An arginine, the last of three in a row, projects from a helix at the target site on small ribosomal subunit protein uS15 from Methylacidiphilum infernorum. The binder is a 67-residue minibinder with two helices joined by a loop.

Target sequence: MEVETDKKKLIESFRLHEKDTGSAVVQVALLTQKIKRLTAHLQNNRKDHSSRRGLLRMVNRRRKLLEYLNRTEPEKYREMLSRLSLRK

Starting binder: MSEEERAELLAVAIEELRLLIFIAQVVVERFESGEGPDGMSDEELLELLRDSARFARESVRDYRRNQ

Predicted starting complex, target first:
Amino acid sequence: MEVETDKKKLIESFRLHEKDTGSAVVQVALLTQKIKRLTAHLQNNRKDHSSRRGLLRMVNRRRKLLEYLNRTEPEKYREMLSRLSLRK
Amino acid sequence: MSEEERAELLAVAIEELRLLIFIAQVVVERFESGEGPDGMSDEELLELLRDSARFARESVRDYRRNQ
């Protein structure tokens, strides 16, 4: 059993304990990583329409979650932006 | 600021700019031909464009301030 704390495992644990805002934080983090990978993929695969639709859906969901966090938990919103290197 | 931190700011700015370009392209396709994502209204798409432009501008500004 690996009991070492890493960000991924801590995010999963946090999700179980803070269902409303913790889930949104975890979802934003996961979406951000998926968006990075898919955006890079599309630089060399511009006609992959399935991936284009998926990317747009993920970006829209992330934006809605971030607006939710900004409205309900401003301090977590600012922490999330810093952790994701979106804005300081 | 470290070189690593500056490089990260640049990478974020580039990523946000590429994403903005993608969203703008989707908007153009919707208005020229009616194509585009099912289940997303014109208002939602334009809101996404507006927000993406704001983030891209802010990320470029952050990078520039730390040059």
């Amino acid at each position: 059993m690996e009991v070492e704390t890493d960000k991924k495992k801590l995010i999963e644990s946090f999700r179980l304990h803070e269902k409303d805002t913790g889930s949104a934080v975890v979802q934003v983090a996961l979406l951000t990583q998926k968006i990075k990978r898919l955006t890079a993929h599309l630089q060399n695969n511009r006609k992959d329409h399935s991936s284009r639709r998926g990317l747009l859906r993920m970006v829209n969901r992330r934006r809605k979650l971030l607006e939710y966090l900004n409205r309900t938990e401003p301090e977590k919103y600012r922490e999330m932006l810093s952790r994701l290197s979106l804005r300081k | 600021m470290s070189e690593e931190e500056r490089a990260e700011l640049l990478a974020v700015a580039i990523e946000e700019l590429r994403l903005l370009i993608f969203i703008a392209q989707v908007v153009v396709e919707r208005f020229e031909s009616g194509e585009g994502p099912d289940g997303m209204s014109d208002e939602e798409l334009l809101e996404l464009l507006r927000d993406s432009a704001r983030f891209a501008r802010e990320s470029v500004r952050d990078y520039r301030r730390n040059q």

All structures and outcomes here are computational estimates, and none has been measured. Each candidate is made from, and compared with, the best design so far, called the incumbent. Mutations always refer to the binder.

## Candidate 1

Q: The starting binder has no reliable placement on the target, so its contacts are unknown. What does Leu19Phe/Phe55Gln, one mutation in each helix, do?

A: The predicted effect is negative. Placement stays uncertain, and neither mutation can be blamed alone.

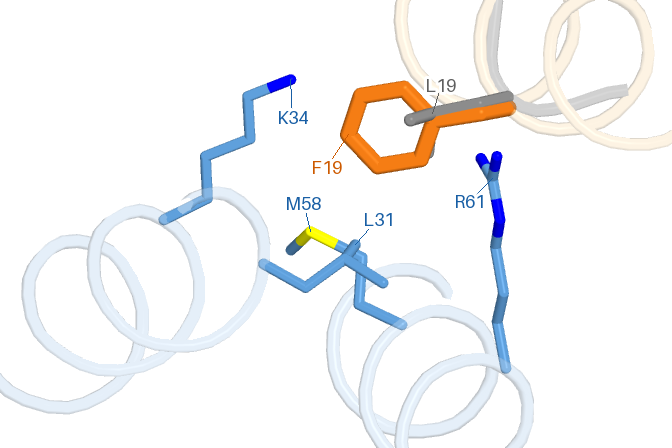
Leu19Phe near target Leu31, Lys34, Met58 and Arg61, with the old binder overlaid on the new pose (old side chain gray, new orange, target residues blue). The close-ups each come from a single predicted structure, whose polar contacts are dashed; the text goes by what most predictions agree on, which may be fewer bonds.

## Candidate 2

Q: Arg18Glu reverses a charge in helix 1, again without known contacts. How does it fare?

A: It is disfavored by the calculation, and there is no dependable pose to explain why.

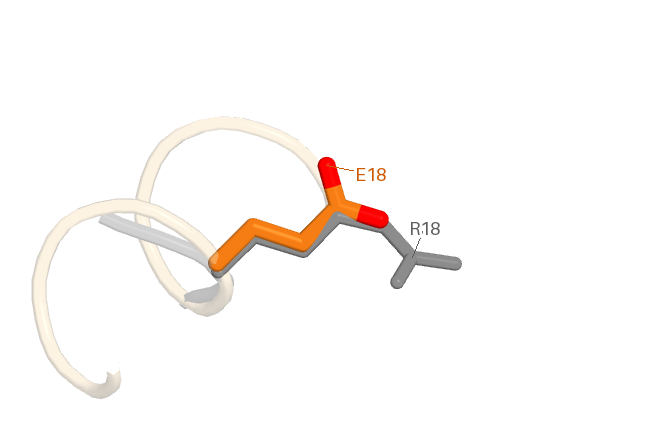
Arg18Glu, with the old binder overlaid on the new pose and no target residue close enough to draw.

## Candidate 3

Q: Glu58Asp shortens an acidic side chain in helix 2 whose partners are also unknown. What follows?

A: The predicted effect is positive, and this becomes the incumbent. The binder now has a credible pose, but its Asp58 makes no consistent target contact, so contacts do not explain the gain.

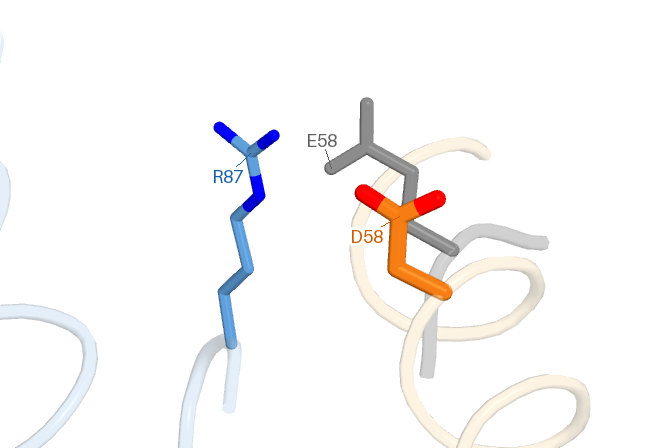
Glu58Asp near target Arg87.

## Candidate 4

Q: Binder Asp62, late in helix 2, has no regular partner on the target. What does Asp62Tyr do?

A: It is strongly disfavored by the calculation. Placement becomes uncertain, although no specific lost contact accounts for it.

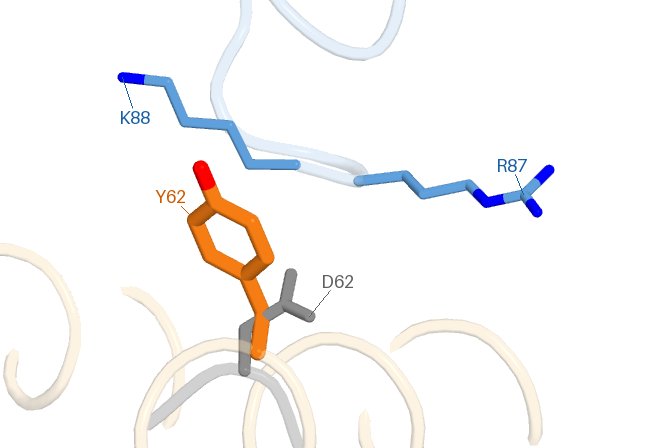
Asp62Tyr, overlaid on the incumbent's pose, near target Arg87 and Lys88.

## Candidate 5

Q: Binder Arg54 in helix 2 grazes target Tyr77. Does Arg54Glu matter?

A: The predicted effect is about neutral, and the incumbent stays. The glutamate only brushes target Arg87, suggesting that this position is too peripheral for its charge to count.

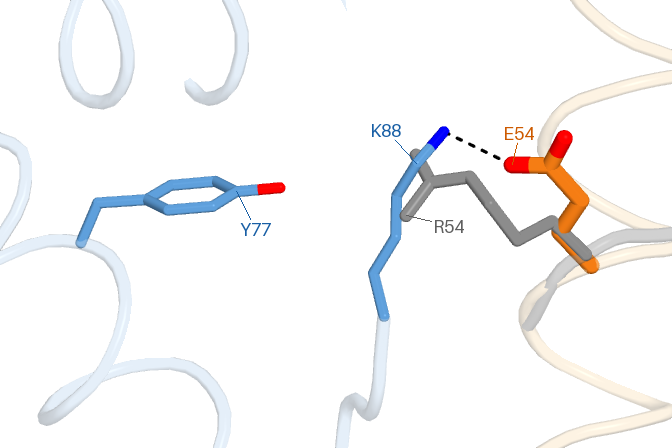
Arg54Glu near target Tyr77 and Lys88.

## Candidate 6

Q: In helix 2, binder Asp51 rests against target Arg63, close to the target's acidic Glu67, while binder Phe55 contacts target Leu81. What comes of Asp51His/Phe55Met?

A: The predicted effect is large and positive, and both mutations enter the incumbent. The histidine keeps the Arg63 contact, and the methionine lies against target Leu66. Elsewhere, binder Glu16 gains a salt bridge to target Arg62, and binder Glu44 a hydrogen bond to target Asn60. Relief of the repulsion from Glu67 is plausible, as is a better fit for the flexible methionine, but their contributions cannot be separated.

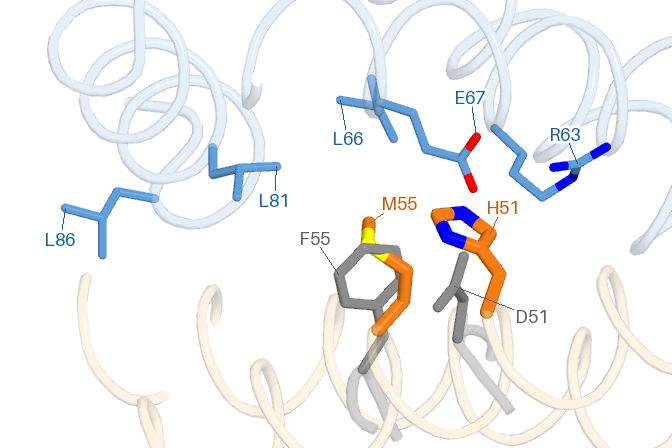
Asp51His/Phe55Met with target Arg63, Leu66, Glu67, Leu81 and Leu86.

## Candidate 7

Q: Binder Phe22 in helix 1 sits among target Leu42, Arg52, Leu55 and Leu56. How does Phe22Glu fare?

A: The calculation strongly disfavors it, and no trustworthy pose remains. Burying a charge among leucines probably costs more than the nearby arginine can repay.

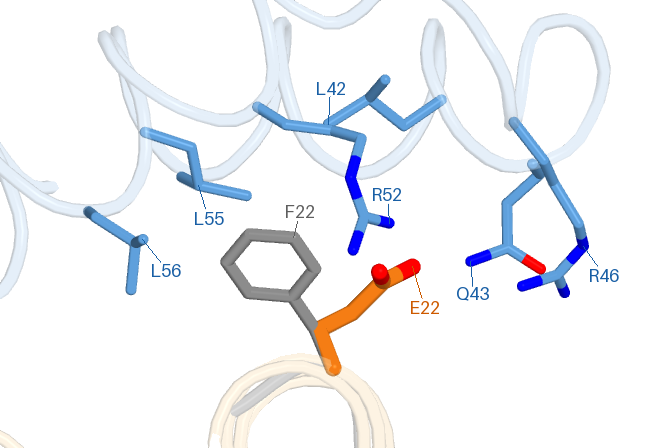
Phe22Glu, overlaid on the incumbent's pose, with target Leu42, Arg52, Leu55 and Leu56.

## Candidate 8

Q: Asp38, in the binder's loop, lightly touches target Arg53. What does Asp38Glu change?

A: The prediction hardly moves, so the incumbent stands. The glutamate finds no lasting partner, which suggests that the original contact contributes little.

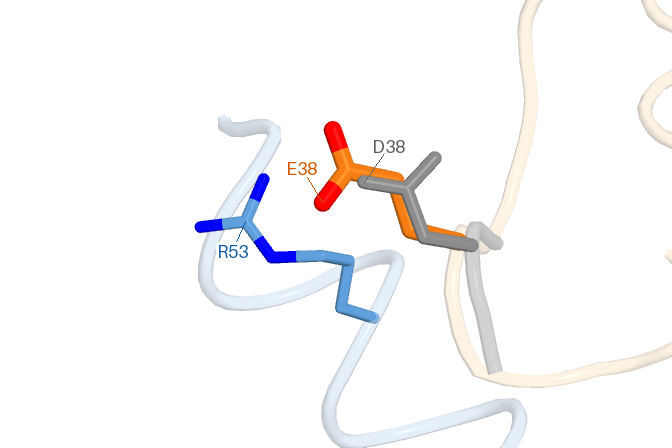
Asp38Glu near target Arg53.

## Candidate 9

Q: Binder Glu16 in helix 1 forms a salt bridge with target Arg62. What happens with Glu16Arg?

A: The predicted effect is roughly neutral, and the glutamate is kept. The arginine merely skims target Leu84 and Ser85, so the salt bridge appears dispensable, at least when another long, charged side chain takes over.

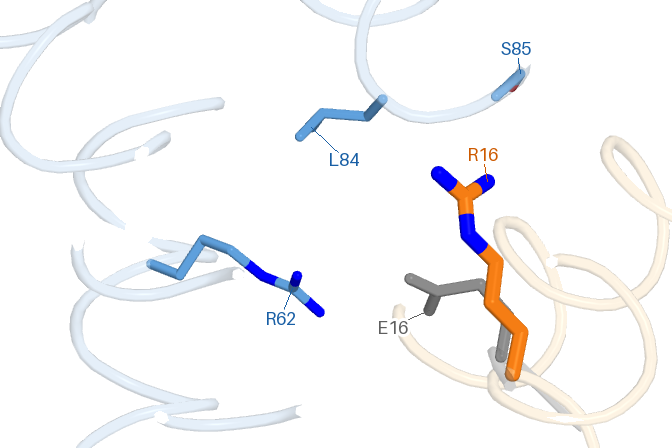
Glu16Arg with target Arg62, Leu84 and Ser85.

## Candidate 10

Q: Binder Leu19 in helix 1 nestles against target Ile35, Leu55 and Val59. What does Leu19Phe do alone?

A: Its predicted effect is strongly negative, and the binder loses its defined placement. Both residues are hydrophobic, so the likely problem is that the rigid ring is too bulky for this patch.

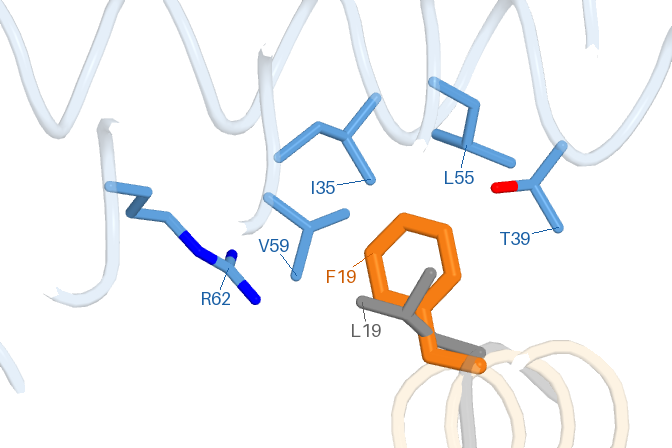
Leu19Phe, overlaid on the incumbent's pose, with target Ile35, Leu55 and Val59.

## Candidate 11

Q: Binder Glu16 pairs with target Arg62. In helix 2, binder Glu47 lies along target Arg63 in a salt bridge, near target Glu67. How does Glu16Gly/Glu47Asp fare?

A: The pair is disfavored by the calculation. Neither new residue holds a target contact. Glycine may loosen the helix and aspartate may be too short to reach Arg63, but either mutation could be responsible.

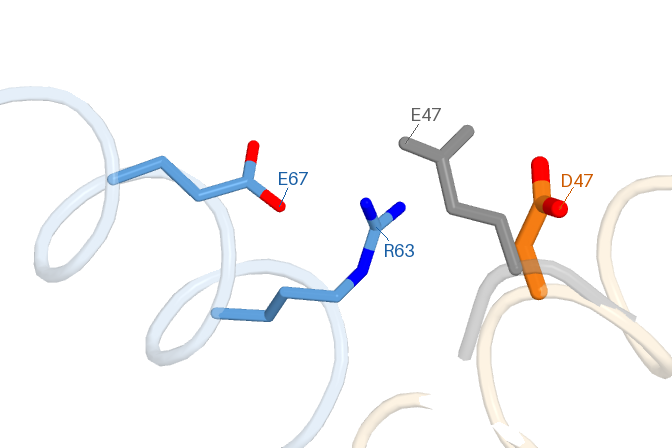
Glu47Asp with target Arg63 and Glu67.

## Candidate 12

Q: Binder His51 leans on target Arg63. What is the effect of His51Gly?

A: The predicted effect is large and negative, leaving the pose unresolved. Glycine removes the side chain that meets the arginine and tends to destabilize helices, and both may contribute.

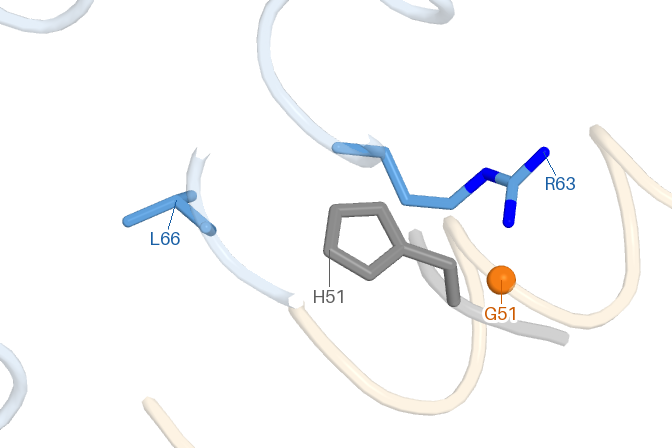
His51Gly with target Arg63 and Leu66.

## Candidate 13

Q: Binder Leu48 in helix 2 contacts target Val59 and Asn60. What does Leu48Glu bring?

A: It is disfavored by the calculation. The glutamate keeps both neighbors, hydrogen-bonds to Asn60 and forms a salt bridge with target Arg63. These new bonds probably fail to repay the loss of hydrophobic packing and the cost of stripping water from a carboxylate.

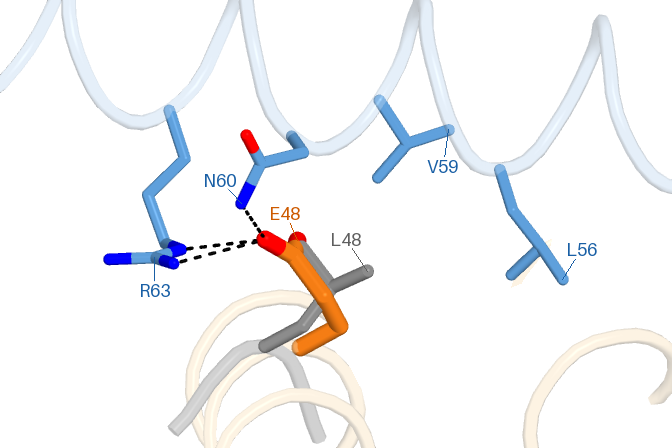
Leu48Glu with target Leu56, Val59, Asn60 and Arg63.

## Candidate 14

Q: Met40, in the binder's loop, rests on target Asn60. How does Met40Ser compare?

A: The calculation rates it about level, and it is not carried forward. The serine has no stable contact. Binder Val26 loses target Leu56, and binder Glu44 loses its salt bridge to target Lys64, while binder Leu48 picks up Leu56, perhaps in compensation.

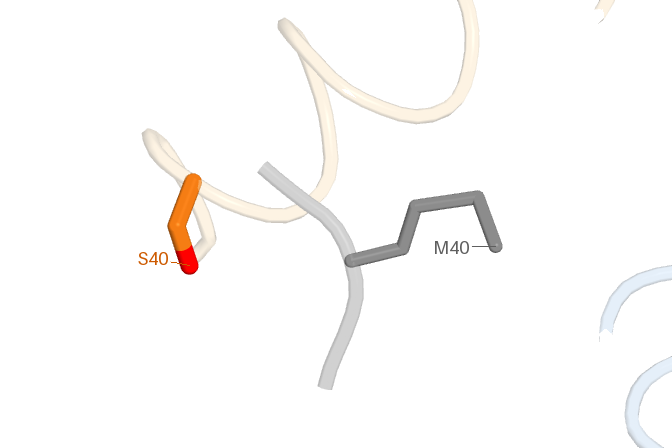
Met40Ser, with the old binder overlaid on the new pose and no target residue close enough to draw.

## Candidate 15

Q: Glu16Leu replaces the binder's partner for target Arg62 with a hydrophobic residue. What results?

A: The predicted effect is strongly negative, with no reliable pose. Since arginine is tolerated here, the lost salt bridge is an insufficient explanation. The position may instead need a polar side chain.

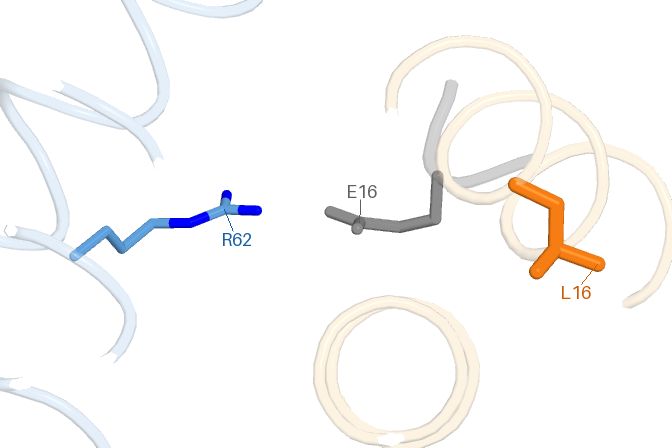
Glu16Leu, overlaid on the incumbent's pose, near target Arg62.

## Candidate 16

Q: What does Leu19Pro do at the binder position facing target Ile35, Leu55 and Val59?

A: It is heavily disfavored by the calculation. The proline touches target Ile35 and Thr39 but misses Leu55 and Val59. Binder Arg18 and Ile23 gain contacts with target Thr39 and Val59, respectively, while binder Glu44 loses its bonds to target Asn60 and Lys64. Proline probably both distorts helix 1 and underfills the patch.

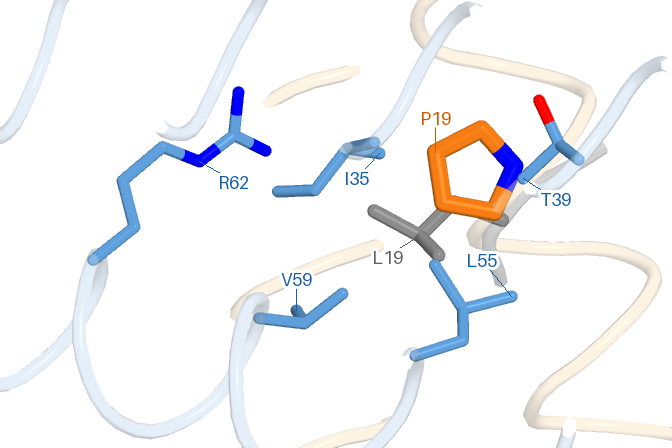
Leu19Pro with target Ile35, Thr39, Leu55 and Val59.

## Candidate 17

Q: Binder Glu8, early in helix 1, contacts target Leu86 and Arg87, and binder His51 meets target Arg63. How does Glu8Asp/His51Lys fare?

A: A large negative effect is predicted, and placement becomes uncertain. The lysine may be repelled by Arg63, or the shorter aspartate may lose its contacts. The pair does not distinguish these causes.

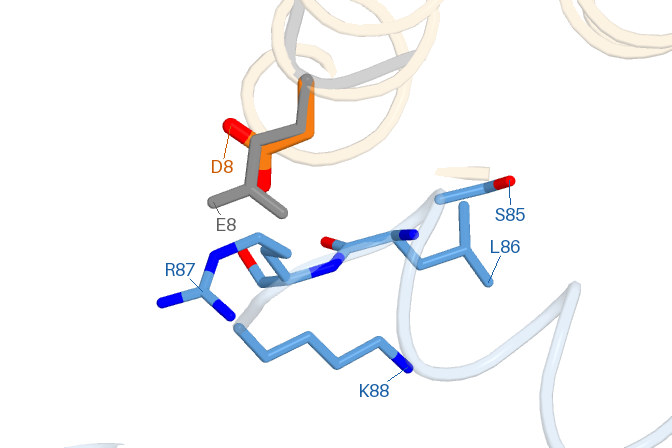
Glu8Asp, overlaid on the incumbent's pose, with target Ser85, Leu86, Arg87 and Lys88.

## Candidate 18

Q: Phe22Ile puts a branched aliphatic side chain where the binder's ring meets target Leu42, Arg52, Leu55 and Leu56. What is the outcome?

A: It is favored by the calculation and becomes the incumbent. The isoleucine contacts target Thr39, Leu42, Arg52 and Leu55. Binder Val26 gains target Arg52, and binder Leu48 gains target Leu56, while binder Glu16 and Leu19 lose target Arg62 and Ile35, respectively. A smaller side chain that is still hydrophobic may let the helices settle more comfortably.

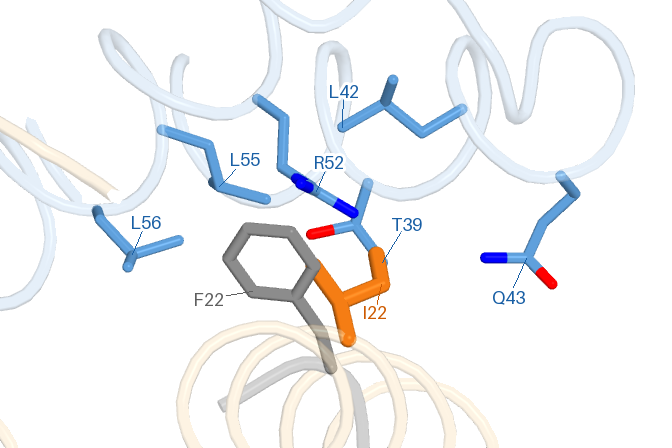
Phe22Ile with target Thr39, Leu42, Arg52, Leu55 and Leu56.

## What the target wants

The best design overall carries Phe22Ile/Asp51His/Phe55Met/Glu58Asp. The calculation favors it far above the start and models its interface with confidence.

Final binder: MSEEERAELLAVAIEELRLLIIIAQVVVERFESGEGPDGMSDEELLELLRHSARMARDSVRDYRRNQ

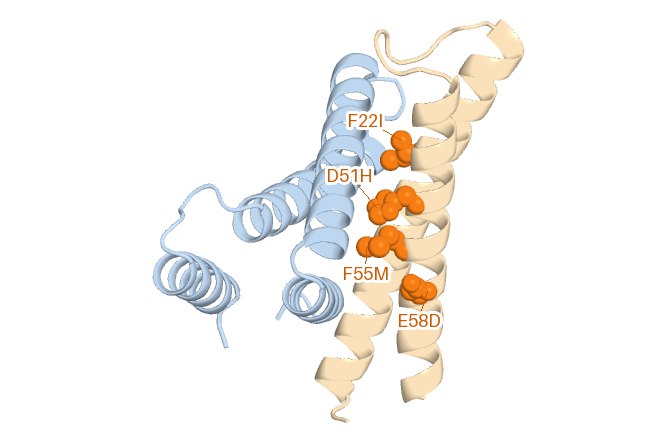
The final complex, with the target pale blue, the binder pale orange and side chains that differ from the start as orange spheres.

The predictions favor an aliphatic center, in which binder Leu19, Ile22, Val26 and Leu48 cover target Leu42, Leu55, Leu56 and Val59. Around it, binder Glu15, Glu29 and Glu44 form modelled salt bridges with target Lys36, Arg52 and Lys64, respectively, though no candidate mutates them. Binder Glu47 and His51 lie against target Arg63, and histidine appears the best of the residues tried at position 51.

On the binder, the predictions argue against glutamate at 22 or 48, phenylalanine or proline at 19, glycine at 51, leucine at 16 and, for unclear reasons, tyrosine at 62. Position 16 accepts a long side chain of either charge, and positions 38, 40 and 54 tolerate the mutations tried. Although the site is rich in arginine, the predictions favor keeping acidic residues at the rim and well-sized hydrophobic ones in the middle.